User: The target is flavin reductase from Chloroflexota.

Target sequence: MKKVVNPEELKEAMRAWITGVAIVTGYHNGIVHGMTANSFNSISLSPPTVLVALRHHTRTQQLVKEGGVFGVTILNTEQIELGKLFAGQIDTGKPRFEGVETFTMETNAPLIRQGMAFFDCKVVNAFDVGGTTVFLGEVLAALNNGKGHDPLLYVNREWRRLA

Starting minibinder: MKAKFIDSWTTKEGLRYLEFRLDDGSIAQVILNNETGKLVAVLLKPAEGVNDLDFNPYYFPEVKDEEGKKEILKNIDLEKYGIKL

Here is the predicted structure of the unmutated complex.
């Protein structure tokens, strides 16, 4: 039997790791959906590759799996309510994208207009680990919005900003 | 306690997801074999205490005990949604 960490100890240790906050979006056959995630990471410049990890049983993970494309929008501190909405922490009773302006780049995966930065990706590899799928995406287009807003941060179970 | 329908979708693997909000604010997912309507799983996102992005904010632990499943399912009109136990 292989020794591994207790899951609660792993979660506790991860609370020290600060991340940005993103909305990951998918598209398949005219259907879009998105979810908040902080499981985004840079992987390679050549080929241009990023990673997102999405839990099973989410509509976004299933769309990304089926559609083979995903978008990533990095959030700023003025978008904390949007982050909470796409994380399922807020129930408005309305479709998640209602009142949310989006655009597309090379794929049909929606990107959220007010975001700080955008990555438009084609899935080039994916694998399951436990209840999660890790997607590797080749970045077809990327843009930094150039706004003077601060990035939205997440650490210790809290939504934070730069000091 | 009555369940309010939120959404449904199907997957290429032949599953149908039905999503409901319960009166206590929690969210239940009822997963069916899409062809037969037979229950495959019940997942429950608690209403409180799950705000942790470190391991994905959409954590939906499976309800594994039969009594827990019955408690959730009694709030749902099984015939209306084609759910077969």
């Amino acid at each position: 039997m292989k020794k591994v960490v207790n899951p609660e100890e792993l979660k506790e240790a991860m609370r020290a790791w600060i991340t940005g906050v993103a909305i990951v979006t998918g598209y398949h056959n005219g259907i879009v959906h998105g979810m908040t995630a902080n499981s985004f990471n840079s992987i390679s410049l050549s080929p241009p590759t990023v990673l997102v990890a999405l839990r099973h049983h989410t509509r976004t993970q299933q769309l990304v799996k089926e559609g083979g494309v995903f978008g990533v929008t990095i959030l700023n501190t003025e978008q904390i309510e949007l982050g909470k909405l796409f994380a399922g922490q807020i129930d408005t009773g309305k479709p998640r994208f209602e009142g949310v302006e989006t655009f597309t780049m090379e794929t049909n995966a929606p990107l959220i207009r007010q975001g700080m930065a955008f990555f438009d990706c084609k899935v080039v590899n994916a694998f399951d680990v436990g209840g999660t799928t890790v997607f590797l995406g080749e970045v077809l287009a990327a843009l930094n919005n150039g706004k003077g807003h601060d990035p939205l941060l997440y650490v210790n179970r809290e939504w934070r900003r730069l000091a | 306690m009555k369940a309010k329908f939120i959404d449904s979708w199907t997957t290429k693997e032949g599953l149908r997801y039905l999503e409901f909000r319960l009166d206590d604010g929690s969210i239940a997912q009822v997963i069916l074999n899409n062809e037969t309507g037979k229950l495959v799983a019940v997942l429950l996102k608690p209403a409180e205490g799950v705000n942790d992005l470190d391991f994905n904010p959409y954590y939906f632990p499976e309800v594994k005990d039969e009594e827990g499943k019955k408690e959730i399912l009694k709030n749902i009109d099984l015939e209306k949604y084609g759910i077969k136990l």

Model: All structures and binding effects here are computed, so they are plausible estimates rather than measurements.

User: Does K12->N/E13->Y in the binder weaken or strengthen its grip on the target?

Model: It is predicted to weaken it. In the starting loop, K12 rests against target E66 and hydrogen-bonds to it through its own backbone, while E13 puts a like charge nearby. The mutant has no reliable modelled placement, so neither replacement can be singled out. The starting design remains the template.

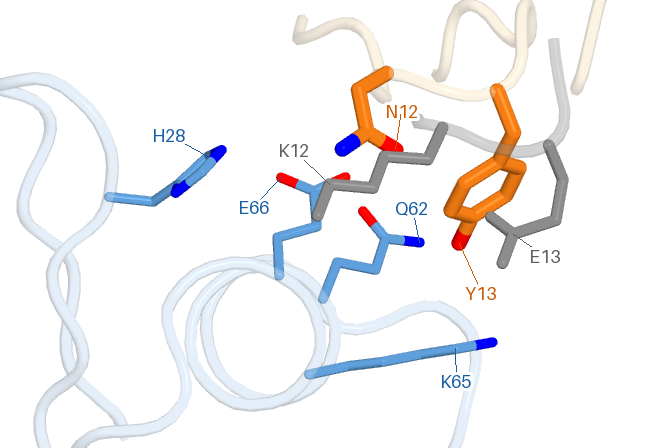
K12->N/E13->Y near target Q62, K65 and E66, with old side chains gray, new ones orange and target residues blue. These views use one predicted model apiece and draw its polar contacts as dashes; the text counts only contacts that most of the models share.

User: Is K12->S/D54->N predicted to strengthen or weaken binding?

Model: To strengthen it greatly. Binder S12 hydrogen-bonds to target E66. Loop residue D54 only grazes the target, whereas N54 hydrogen-bonds to target N38 and the backbone of M14, plausibly because an amide can donate hydrogen bonds and a carboxylate cannot. Binder V50 also takes over from N51 against target Q89, adding a backbone hydrogen bond. The replacements share the credit, and both enter the template.

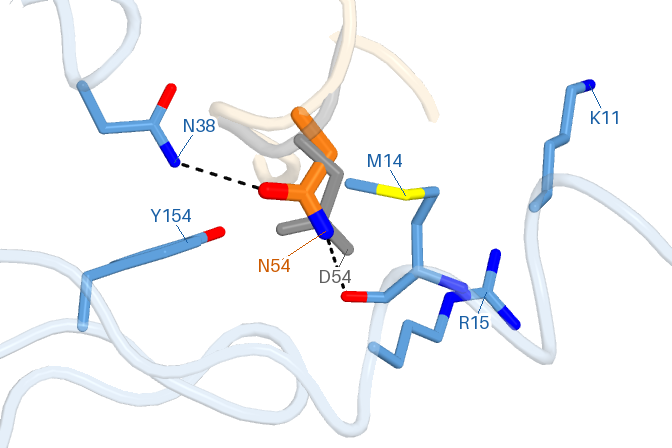
D54->N with target K11, M14, R15, N38 and Y154.

User: Does P57->L give the target a stronger partner than the template?

Model: No, an equivalent one is predicted. The binder's loop proline lies against target A87, while the leucine meets target K11 instead. One contact seems to substitute for another, and the template keeps P57.

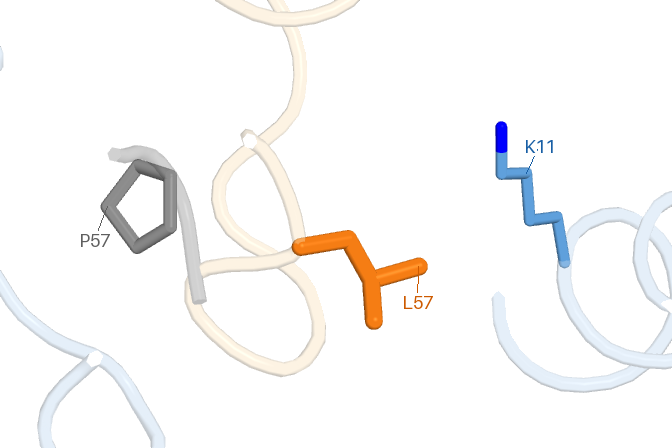
P57->L beside target K11, with the old binder laid onto the new pose.

User: What is the expected effect of Y17->R/R21->E on binding?

Model: Negative, and strongly so. On the binder's second strand, Y17 sits against target H57 and hydrogen-bonds to it and to Q62. Binder R21 forms a salt bridge with target D91 and a hydrogen bond to the backbone of G88. The mutant cannot be positioned with confidence. Losing the ring and putting an acid near D91 could each hurt, and the template stays.

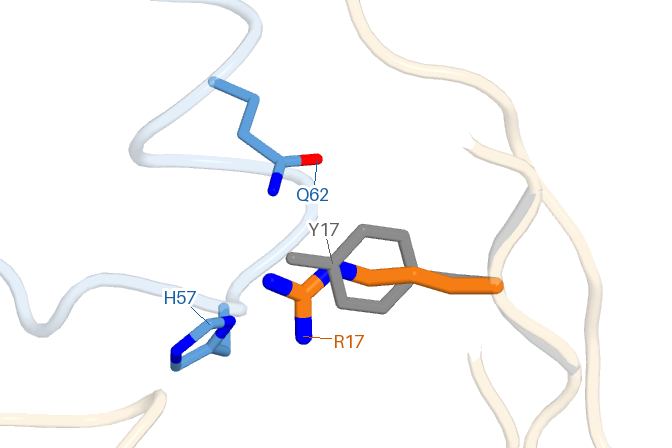
Y17->R near target H57 and Q62, with the mutant laid onto the earlier design's pose.

User: In which direction does F60->E shift affinity?

Model: Upward, by prediction. Neither side chain at this binder loop position holds a lasting contact with the target, and binder E13 loses a salt bridge to target K65. The contacts do not explain the gain, but E60 joins the template.

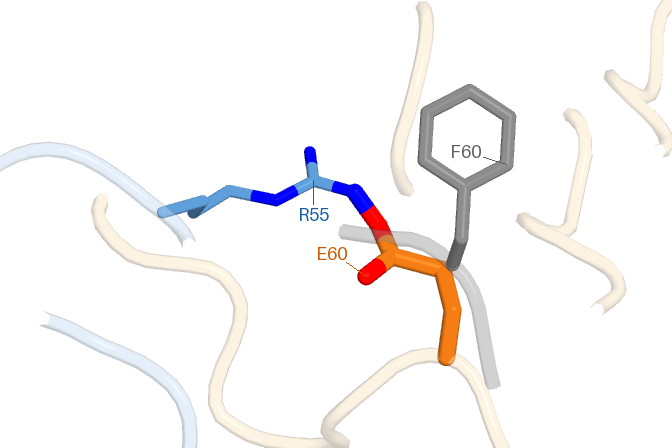
F60->E with target R55.

User: Would dropping Q29->M/F55->Y from the panel mean missing a better binder?

Model: No, predicted binding is about the same. Q29, on the binder's third strand, hydrogen-bonds to the backbone of target H57, which methionine only brushes. In the binder's loop, F55 lies against target L10 and M14, while tyrosine meets R55 instead. Binder Y17 loses packing against target Q62, but T11 gains it, E13 pairs with target K65, and R21 settles against target D91. These changes may cancel out, and the template is unchanged.

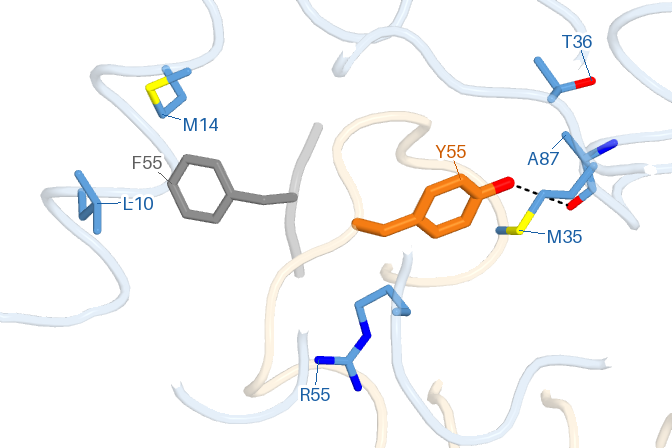
F55->Y with target L10, M14, M35, T36, R55 and A87.

User: Does L43->F loosen or tighten the grip?

Model: It is expected to loosen it. On the binder's fourth strand, both leucine and phenylalanine lean on target H57, but binder V50 loses its backbone hydrogen bond to target Q89. The bulkier ring may fit less well without adding a contact. The template keeps L43.

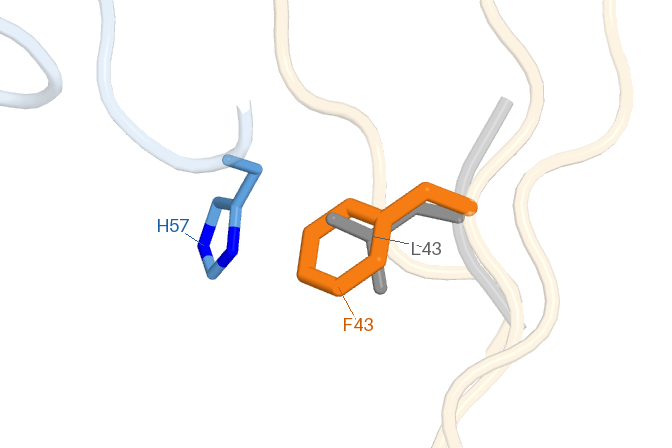
L43->F beside target H57.

User: Is D7->P/Q29->E predicted to strengthen or weaken binding?

Model: To weaken it severely. Binder D7, on the first strand, forms a salt bridge with target R59, and binder Q29 bonds to the backbone of target H57. No dependable pose emerges for the mutant. Proline removes the charge and may distort the strand, while glutamate lacks glutamine's hydrogen-bond donor, so either could be responsible. Neither is kept.

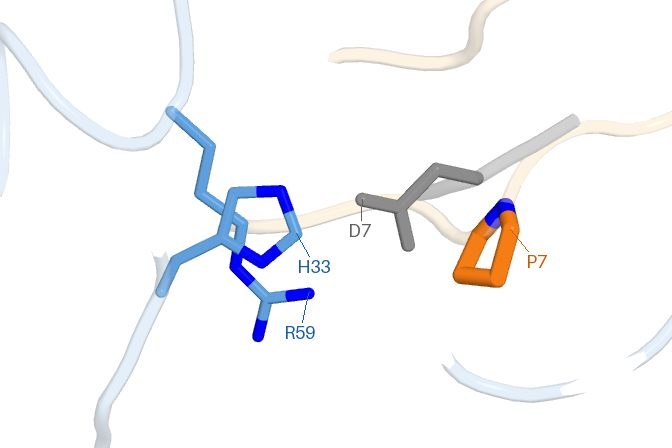
D7->P near target H33 and R59, with the mutant laid onto the earlier design's pose.

User: Does P57->L/Y59->D make a stronger partner?

Model: Yes, a stronger one is predicted. In this template, binder P57 has no persistent contact, and leucine just skims target R55. Binder Y59 rests on target H57, whereas D59 has no stable partner, so the contacts leave the gain unexplained. P57->L alone was neutral in an earlier template, which hints at D59 or the combination. Both are carried forward.

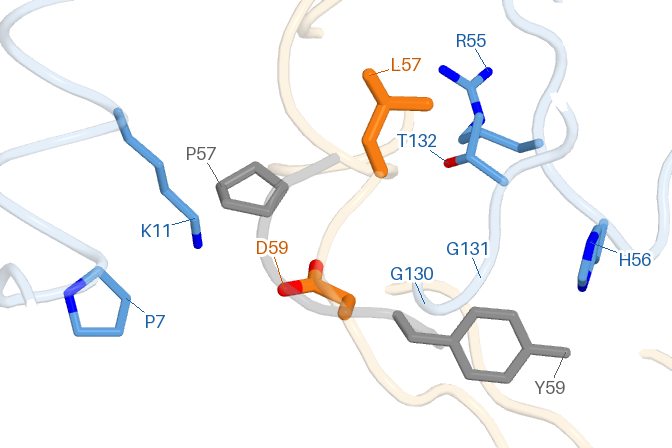
P57->L/Y59->D with target P7, K11, R55, H56 and T132.

User: What is the predicted effect of R21->D/L57->Y?

Model: Negative. Binder R21 gives up its bonds to target G88 and D91, and the aspartate puts a negative charge near D91, although binder K4 now forms a salt bridge there. Binder Y57 loses leucine's faint touch on target R55. Charge repulsion is a likely cause, but this pair alone cannot establish it. The template stands.

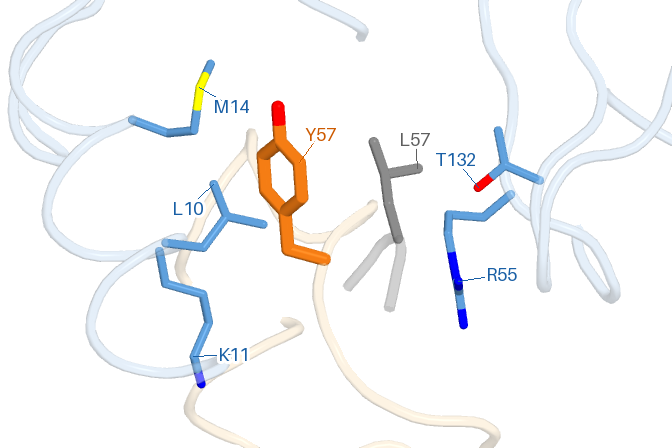
L57->Y with target L10, K11, M14, R55 and T132.

User: Which way does L43->F move affinity in the current template?

Model: Downward again, in the prediction. Either binder side chain sits against target H57, and this time no other contact changes. The earlier lost hydrogen bond therefore cannot be the whole explanation, and a poorer fit for the ring remains only an inference. L43 stays.

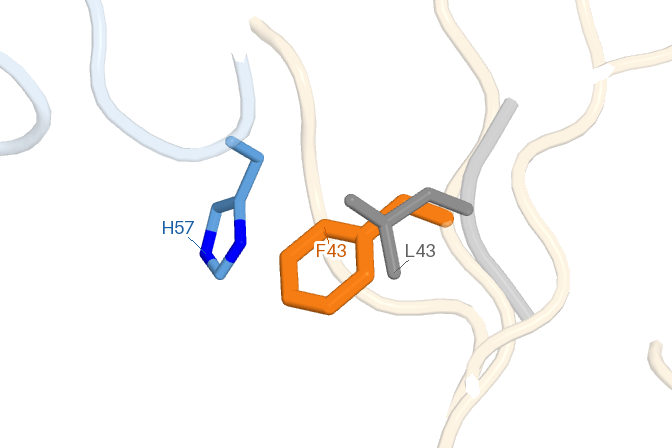
L43->F next to target H57.

User: Would I miss a better binder by leaving out S8->P/N51->K?

Model: No, predicted binding declines. On the binder's first strand, serine and proline alike scarcely reach target R59. In its first helix, N51 grazes target Q89, Y154 and R157, while K51 gains a backbone hydrogen bond to Q89. However, binder W9 and Y17 lose their hydrogen bonds to target Q62, and Y17 its packing there. New contacts from binder W9 to target H57 and T58, and from binder T11 to Q62, apparently do not compensate. The template is retained.

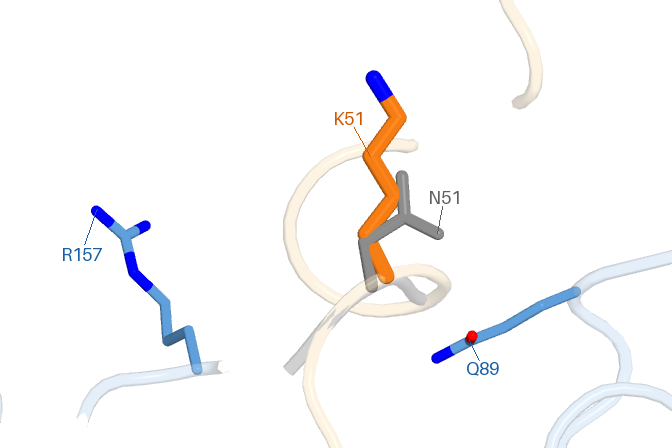
N51->K with target Q89 and R157.

User: Does R21->Y/D52->W weaken or strengthen the grip?

Model: The prediction is a weaker grip. Binder Y21 hydrogen-bonds to the target backbone at G88 and I90 and lies against D91, but cannot keep the salt bridge. Binder loop residue D52 pairs with target R15 and R157, whereas tryptophan makes only glancing contacts. Binder E48 also loses its backbone bond to R157. Binder K4 picks up target D91, and F55 reaches target T36 and A87, but the lost charge pairs probably matter more. Neither replacement is adopted.

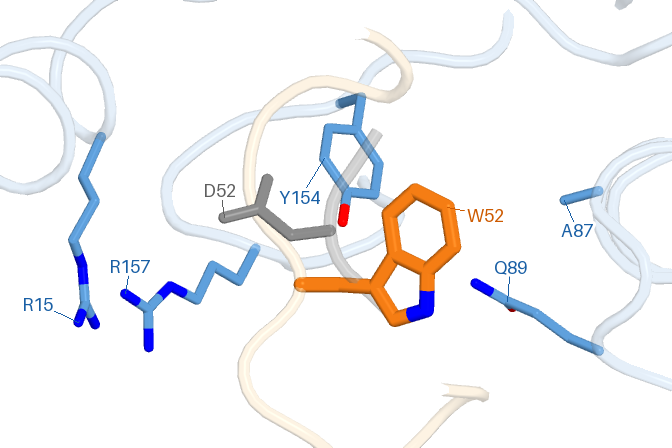
D52->W with target R15, A87, Q89, Y154 and R157.

User: Is L57->H predicted to strengthen or weaken binding?

Model: Neither, it stays about the same. The binder's leucine only skims target R55, and the histidine finds no lasting partner, so little seems to be at stake. The template keeps L57.

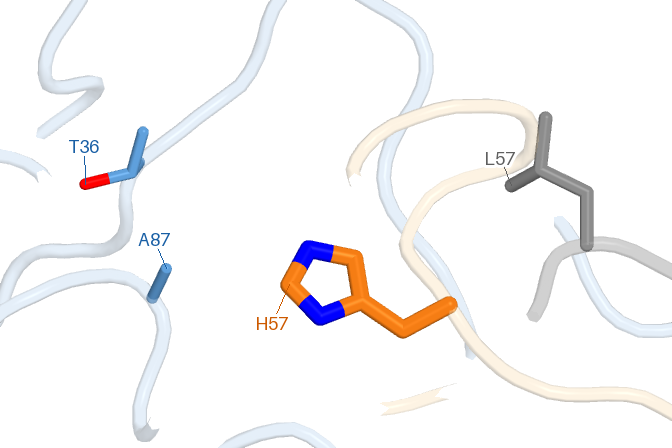
L57->H near target T36 and A87, with the old binder laid onto the new pose.

User: Does L57->Y alone give the target a stronger partner?

Model: No, a comparable one is expected. The binder's tyrosine lightly touches target M35 and A87 as well as R55, with no firm contact. This points to R21->D as the likely source of the loss in R21->D/L57->Y. The template is unchanged.

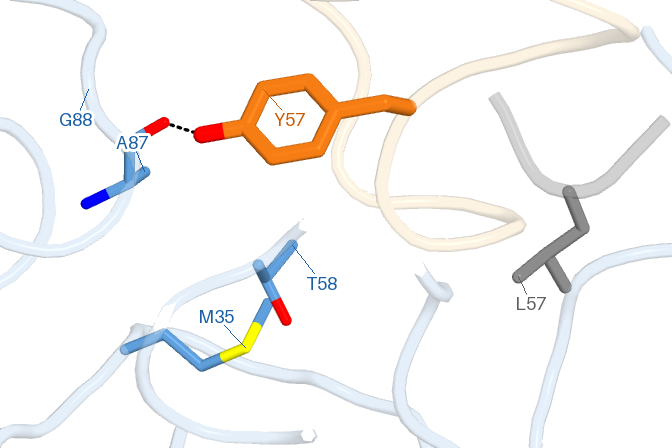
L57->Y near target M35, T58, A87 and G88, with the old binder laid onto the new pose.

User: Which design is best overall, and what does this target want?

Model: The best carries K12->S/D54->N/P57->L/Y59->D/F60->E. It has a confidently modelled interface and is predicted to bind far better than the start.

Final sequence: MKAKFIDSWTTSEGLRYLEFRLDDGSIAQVILNNETGKLVAVLLKPAEGVNDLNFNLYDEPEVKDEEGKKEILKNIDLEKYGIKL

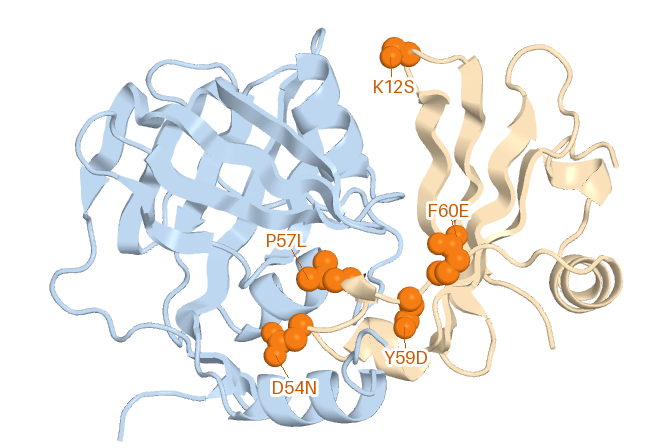
The final complex, with the target pale blue, the binder pale orange and side chains that differ from the start as orange spheres.

The predictions favor complementary charges: binder D7 against target R59, binder R21 against target D91, and binder D52 against target R15 and R157. They favor a small hydroxyl at binder position 12 for target E66 and an amide at 54 for target M14 and N38, a pair tested only together.

Target H57 and Q62 are held by the binder's aromatic W9 and Y17, the amide of Q29, and L43, where leucine is preferred. Binder L53 supplies hydrophobic packing against target T36, Y154 and W159, though it is never varied, and F55 covers target L10 and M14. Binder position 57 tolerates several side chains, and the best design has acids at 59 and 60, for reasons the contacts do not reveal.

The predictions argue against phenylalanine at binder position 43 and an acid at 21. On the evidence of paired replacements, they also discourage proline in the first strand, removing the ring at 17, and trading the salt bridges at 21 and 52 for aromatic bulk.